Engineer: The target is a bacterial DUF1844 domain-containing protein, with this sequence: MKKDSRPFDSAQGRPEAGDPRPKEPKLPPVDFTTFILSLASSVQVHLGLIANPATGKPEKNLELAKQTIDLLGLMEEKTKGNLTSDEGQILQHILHDLRIQFVEAKQ

The starting nanobody, numbered sequentially like the target, is: QVQLVESGGGLVQAGGSLRLSCAASGITVSSYINAWYRQDPGKQRALVARIDVFGYTMYDDSVKGRFTISRDNAKNTVHLQMNSLKPEDTAVYYCNAGALLYGLNYWGQGTQVTVSS

In silico complex, binder last:
Amino acid sequence: MKKDSRPFDSAQGRPEAGDPRPKEPKLPPVDFTTFILSLASSVQVHLGLIANPATGKPEKNLELAKQTIDLLGLMEEKTKGNLTSDEGQILQHILHDLRIQFVEAKQ
Amino acid sequence: QVQLVESGGGLVQAGGSLRLSCAASGITVSSYINAWYRQDPGKQRALVARIDVFGYTMYDDSVKGRFTISRDNAKNTVHLQMNSLKPEDTAVYYCNAGALLYGLNYWGQGTQVTVSS
């Protein structure tokens, strides 16, 4: 006999505890879009547009930002013909935006 | 210490609306890919909506046009506006913040949404 195991059955449903208390789901599934968005996020960190998520501090490394943008461009070339329409459009849109942001960050 | 705290769940009749909020502390939500997942008992969690660092949003097909994810950087919160709710939307909803390349992934404790006929 299975019991209902929903976390909110007992109380407010908001335990105060941190990391180990609730049964957390596995990490989100990885897909191509999540991967390229993660690379793009690191570019924005290196452009100084968002804080480094690990340190919480701003940083700037334009050489690394450019290298990572170039890596995304290489991925676009190497995956040509092998992406879904949505994946291709997202990658193209991200590259467009990052290249503009790079030019703006140089100033 | 990082915490994600969901609120705004509850019981609502079909066709109604709810607004879920995810208040973050210990991280800056704008530096993460933020998402809402939902989970039925005994099943794996499923992506409902995601918002990236550029502000682009993605939705599961079953919620497109009904749900809207948004982020309020000033309040360090992420929201899910749920309109035209259906009994099939009944689930525990979890807030997620991820920065995959930094090895960071955080979940809230979940908030129950129950949609009655």

Analyst: All structures and effects here come from computation, not from experiment.

Engineer: What does V53L+N96D do to the nanobody?

Analyst: The predicted effect is negative. In CDR2, L53 meets the same target residues as valine, S41 and I50, while framework-adjacent D96 in CDR3 loses asparagine's faint touch on target P28. The binder repositions, and although its F54 reaches target D97, its S31 leaves target A51 and P53, and its L100 leaves target S38. Those losses may explain the result. The starting design remains the baseline.

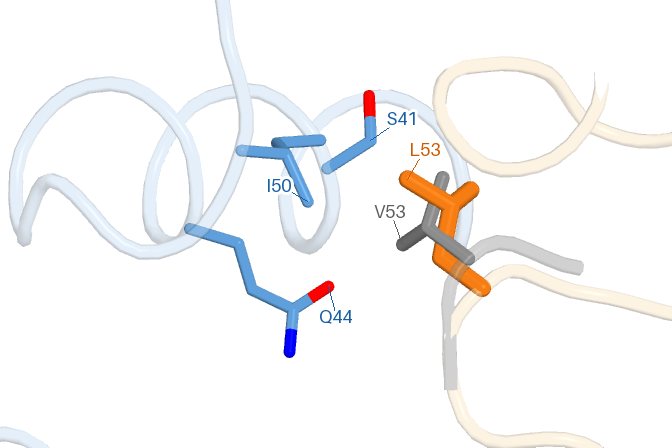
V53L beside target S41, Q44 and I50, with the old side chain gray, the new one orange and target residues blue. Only one of the repeated predictions is pictured each time, with dashes for its possible hydrogen bonds; the discussion ignores those that don't recur across predictions.

Engineer: And D52F+M58K, both in CDR2?

Analyst: Predicted binding is stronger. Binder D52 lay against target L37, a poor partner for a charge, whereas F52 covers both L37 and T34. Binder M58 only grazed target T33, but K58 forms a salt bridge with target D31. As the binder adjusts, its Y56 gains target L37 and its L100 gains target V30. Both swaps make chemical sense, though their shares can't be separated. This becomes the baseline.

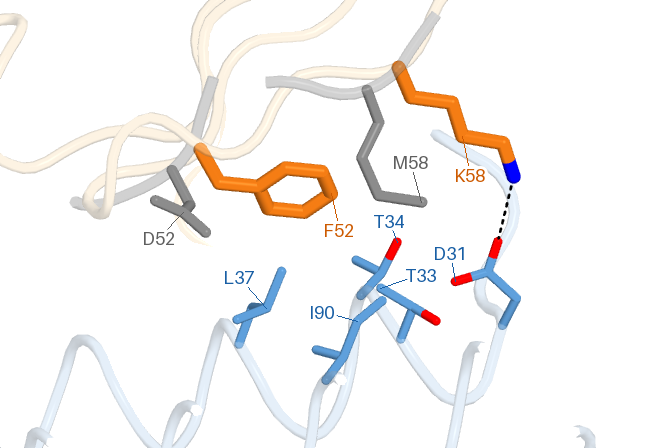
D52F+M58K with target D31, T33, T34, L37 and I90.

Engineer: What about Y32R in CDR1?

Analyst: It is far less likely to bind, by the model, which finds no reliable placement for it. Binder Y32 rests against target P53 and hydrogen-bonds to its backbone. Aromatic rings pair well with proline, and a flexible, charged arginine is probably a poor substitute. The baseline keeps tyrosine.

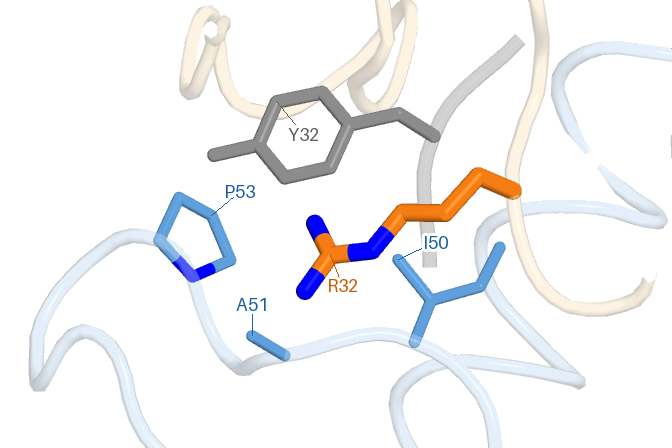
Y32R near target I50, A51 and P53.

Engineer: How does F54K+Y102M fare?

Analyst: It is predicted to be severely damaging, with no trustworthy complex to inspect. In the baseline, CDR2's F54 lies against target A40, S41, Q44, I94 and L98, and CDR3's Y102 against target P53. Putting a charge on a largely nonpolar patch could be costly, as could removing a ring from the proline. Neither swap is kept.

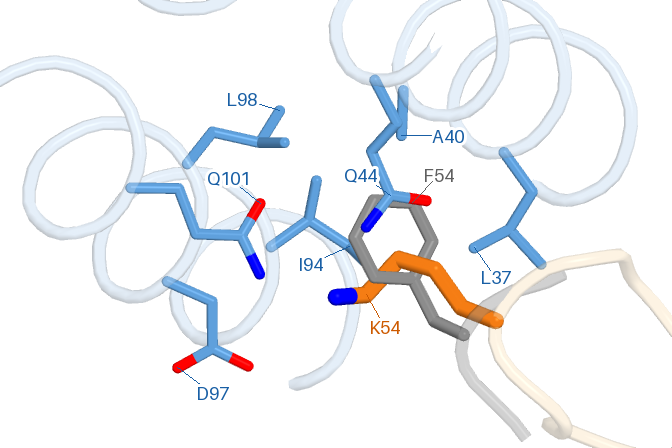
F54K among target L37, A40, Q44, I94, D97, L98 and Q101.

Engineer: What happens with F54V+L101R?

Analyst: Predicted binding is weaker. Binder V54 retains target A40, Q44 and I94 but not S41 or L98. In CDR3, R101 keeps target S38 and hydrogen-bonds to S42, but gives up leucine's hydrophobic contact with L39. The loop also loosens: L100 leaves target V30 and S38, and L104 leaves target A54, which binder Y102 picks up. Either swap could be responsible, and the baseline stands.

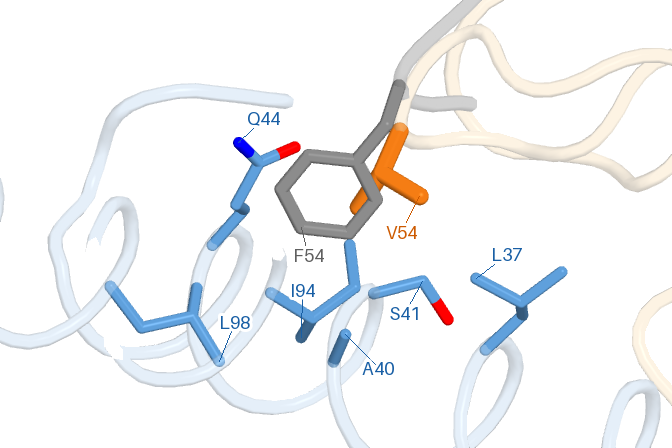
F54V with target L37, A40, S41, Q44, I94 and L98.

Engineer: And L101W+Y102L, side by side in CDR3?

Analyst: The predicted effect is strongly negative, and the binder's placement becomes too uncertain to read. Its L101 sat against target S38 and L39, and its Y102 against target P53. Tryptophan may crowd the helix, or leucine may cover the proline less well than a ring. The pair is dropped.

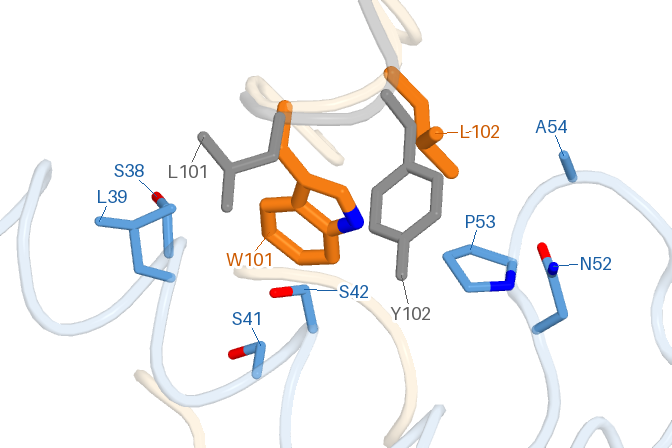
L101W+Y102L facing target S38, L39, S41, S42, N52, P53 and A54.

Engineer: What comes of I33G+R50E+V53L+Y56R?

Analyst: This variant is less likely to bind, by the model. Binder G33 and E50 lose their predecessors' light contacts around target T34. L53 extends from target S41 to A40 and Q44, while R56 keeps target I90 but loses tyrosine's contact with L37. In the altered fit, binder F52 leaves target T34 and binder F54 leaves target A40. Thinner coverage of the helix is a plausible cause, and nothing carries forward.

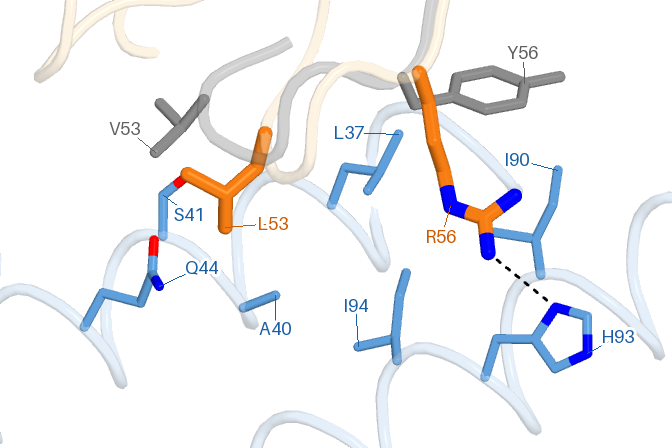
V53L and Y56R with target L37, A40, S41, Q44, I90, H93 and I94.

Engineer: How about L104V alone?

Analyst: It is predicted to be tolerated, with no real change. The shorter CDR3 side chain keeps target A54 and loses P53. The binder resettles, so its S31 leaves target A51 and P53 and its N105 leaves target L27. In exchange, its Y56 gains target I94 and its Y102 gains target S42 and N52. These seem to cancel, and the baseline retains leucine.

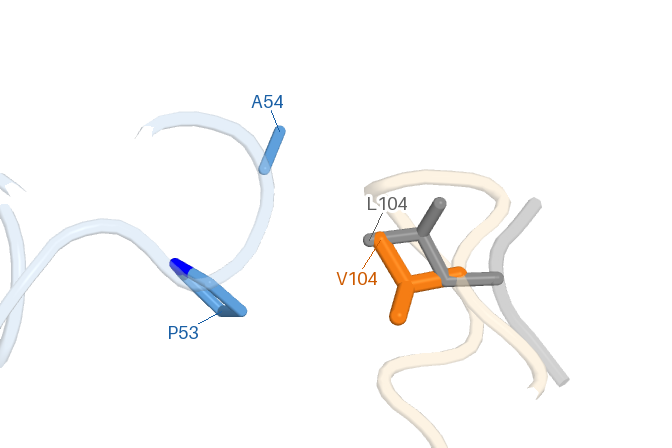
L104V beside target P53 and A54.

Engineer: What does V53N+Y56A do in CDR2?

Analyst: Predicted binding is weaker. Binder N53 replaces valine's packing against target S41 with a hydrogen bond, while A56 loses tyrosine's contacts with target L37 and I90, and the binder moves. A hydrogen bond that must compete with water may not repay the lost hydrophobic contact. The baseline is unchanged.

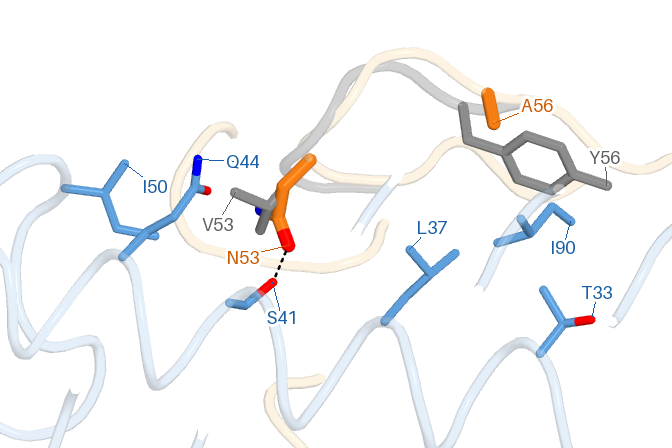
V53N+Y56A with target T33, L37, S41, Q44, I50 and I90.

Engineer: And S30N in CDR1?

Analyst: The predicted effect is neutral. Binder S30 has no lasting contact with the target, and asparagine merely brushes target I50. The position seems too peripheral for this swap to matter, so serine stays.

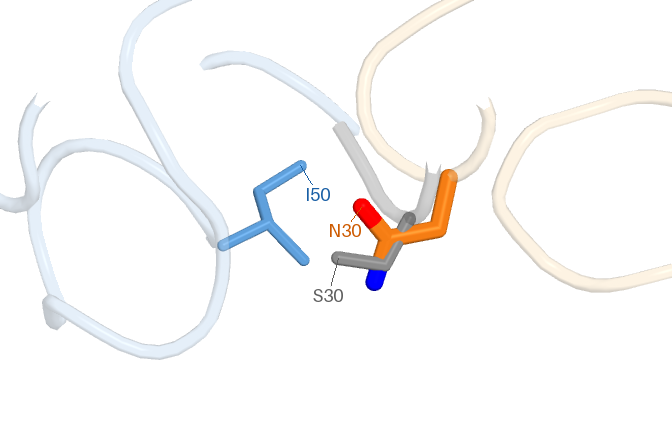
S30N near target I50.

Engineer: What about F54H+Y102P?

Analyst: Predicted binding is much weaker, and no dependable binding mode emerges. Histidine brings a more polar ring to the patch around target A40, I94 and L98. Proline removes the binder's ring from target P53 and restricts the CDR3 backbone. Either could be disruptive, and both are discarded.

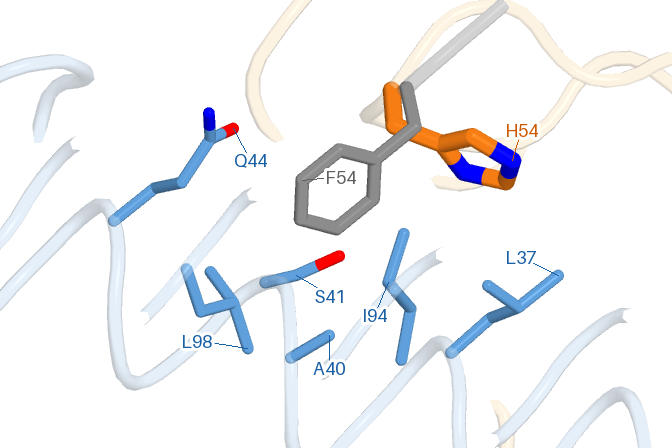
F54H, with the variant laid onto the earlier design's pose, among target L37, A40, S41, Q44, I94 and L98.

Engineer: How does S31E+F54Y compare?

Analyst: It is predicted to be damaging. Binder E31 touches target A51 but loses serine's hydrogen bond to that backbone and its contact with P53. Y54 keeps target A40 and Q44 while losing S41, I94 and L98, perhaps because its hydroxyl suits nonpolar surroundings poorly. With the accompanying movement, binder L100 leaves target S38, and target A54 passes from binder L104 to Y102. The baseline holds.

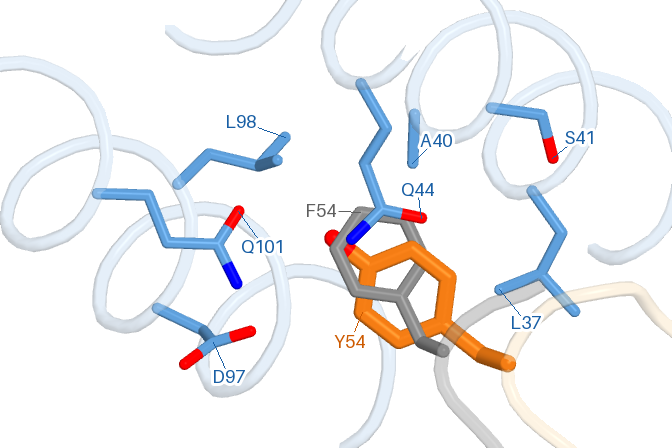
F54Y with target L37, A40, S41, Q44, D97, L98 and Q101.

Engineer: What about S31L+Y32L+I33H+V53T?

Analyst: The predicted effect is negative. Binder L31 still touches target A51 and P53 but loses the backbone hydrogen bond. L32 loses tyrosine's too, and hardly reaches P53. H33 settles closer to target S38, and T53 hydrogen-bonds to target S41. After some rearrangement, binder Y56 gains target I94 and Y102 gains target N52 and A54, while L100 loses target S38. CDR1's weakened hold on the target loop may outweigh the gains. None of these is retained.

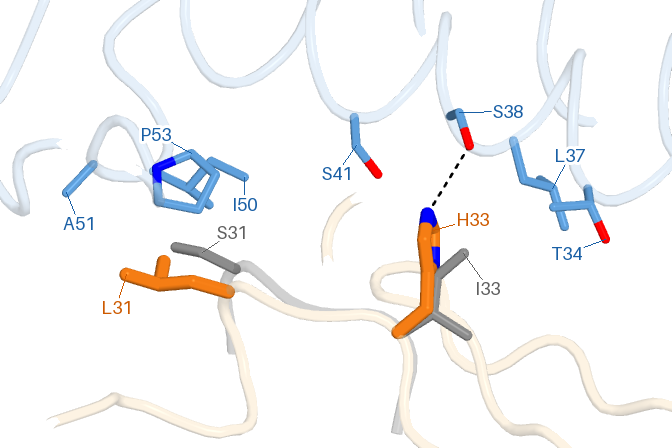
S31L and I33H with target T34, L37, S38, S41, I50, A51 and P53.

Engineer: And F54V by itself?

Analyst: It is predicted to be advantageous and becomes the baseline. Binder V54 keeps target A40 and I94, adds L37, and lets go of S41, Q44 and L98. The contacts alone don't explain the gain, though a compact nonpolar side chain may fit more easily. This also suggests that L101R, alone or in combination, was the liability in F54V+L101R.

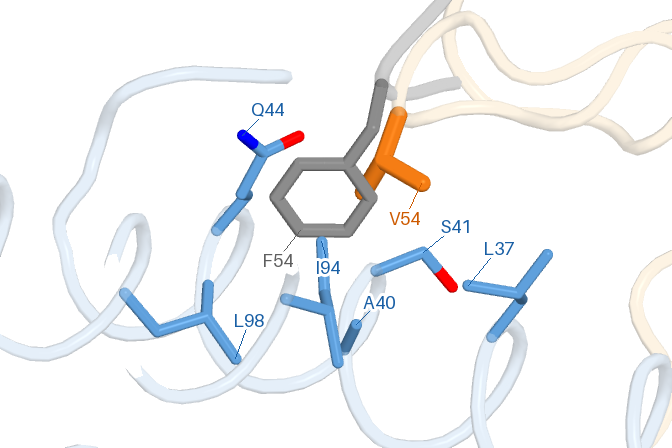
F54V among target L37, A40, S41, Q44, I94 and L98.

Engineer: From there, what does Y32F+F52Y+V54L+Y102W do?

Analyst: It is more likely to bind, by the model. Binder F32 stays against target P53 without tyrosine's hydrogen bond. Y52 keeps target T34 and L37 and adds a hydrogen bond to T34. L54 keeps target A40, trading L37 and I94 for S41 and Q44. W102 spreads beyond target P53 to S42, V45 and A54. In the adjusted fit, binder Y56 gains target I94, and K58 regains its salt bridge with target D31, which had lapsed. The broader ring and new hydrogen bond plausibly help, but no swap is isolated. All enter the baseline.

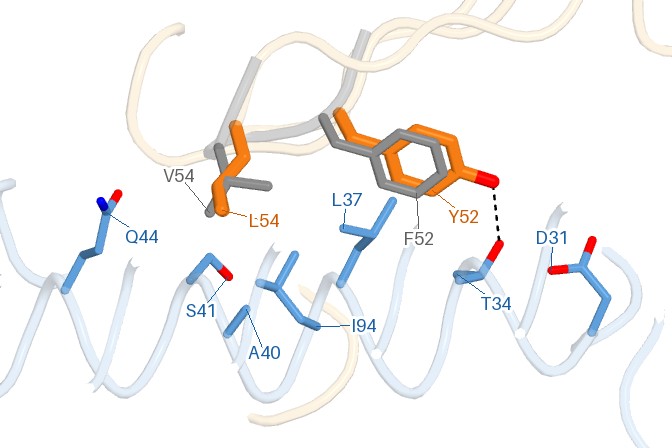
V54L and F52Y with target D31, T34, L37, A40, S41, Q44 and I94.

Engineer: And K58R+N105F?

Analyst: Predicted binding is essentially unchanged. Despite keeping the charge, binder R58 loses the salt bridge with target D31 and only skims T33. In CDR3, F105 keeps asparagine's contact with target L27 and adds P28, as the binder changes position. Loss and gain may offset each other, and the baseline stays.

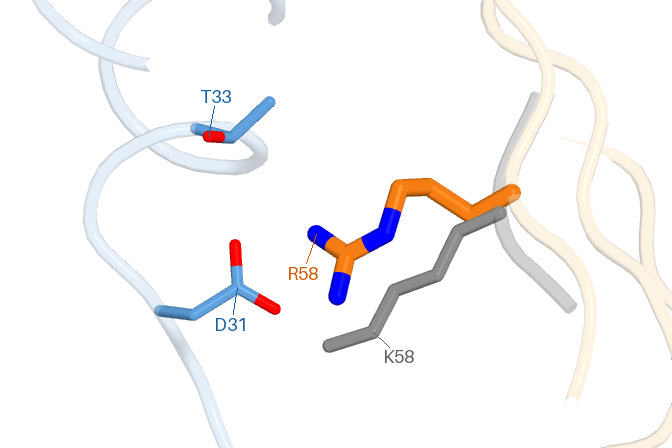
K58R near target D31 and T33.

Engineer: Which design comes out best overall?

Analyst: The one carrying Y32F+D52Y+F54L+M58K+Y102W relative to the start. Its predicted binding is far stronger, and its modelled interface is confident. Its sequence is: QVQLVESGGGLVQAGGSLRLSCAASGITVSSFINAWYRQDPGKQRALVARIYVLGYTKYDDSVKGRFTISRDNAKNTVHLQMNSLKPEDTAVYYCNAGALLWGLNYWGQGTQVTVSS

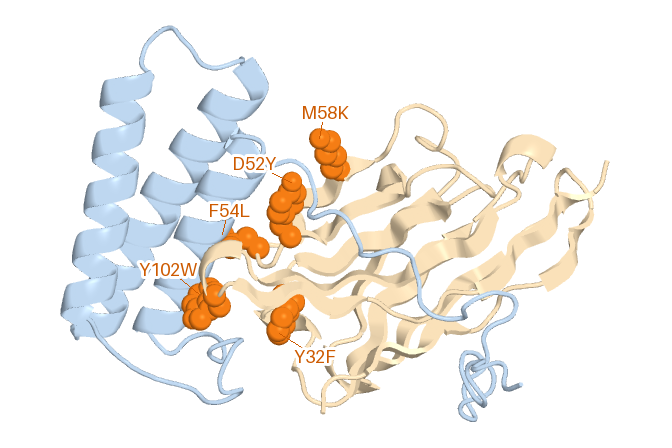
The whole final complex, with the target pale blue, the binder pale orange and side chains that differ from the start as orange spheres.

Engineer: So what does this target want from a binder?

Analyst: The predictions favor aromatic rings around the target's P53 loop, with phenylalanine or tyrosine at binder 32 and tryptophan at 102, which also reaches the helix at target S42 and V45. Serine at binder 31 supplies a hydrogen bond to the backbone of target A51.

Along the target's helices, they favor mostly nonpolar coverage: an aromatic at binder 52 over target T34 and L37, valine at 53 by target S41, valine or leucine at 54 by target A40, and tyrosine at 56 over target L37, I90 and I94. Binder L100 and L101 cover target S38, with L101 also reaching L39. Lysine at binder 58 pairs with target D31, while binder 30 and 104 accept conservative swaps.

The predictions disfavor arginine at binder 32 and, probably, 101. Other things to avoid are polar or charged side chains at 54, losing the ring at 56 or 102, and replacing S31, though those cautions rest on combined swaps. Whether any of these designs really binds remains unknown.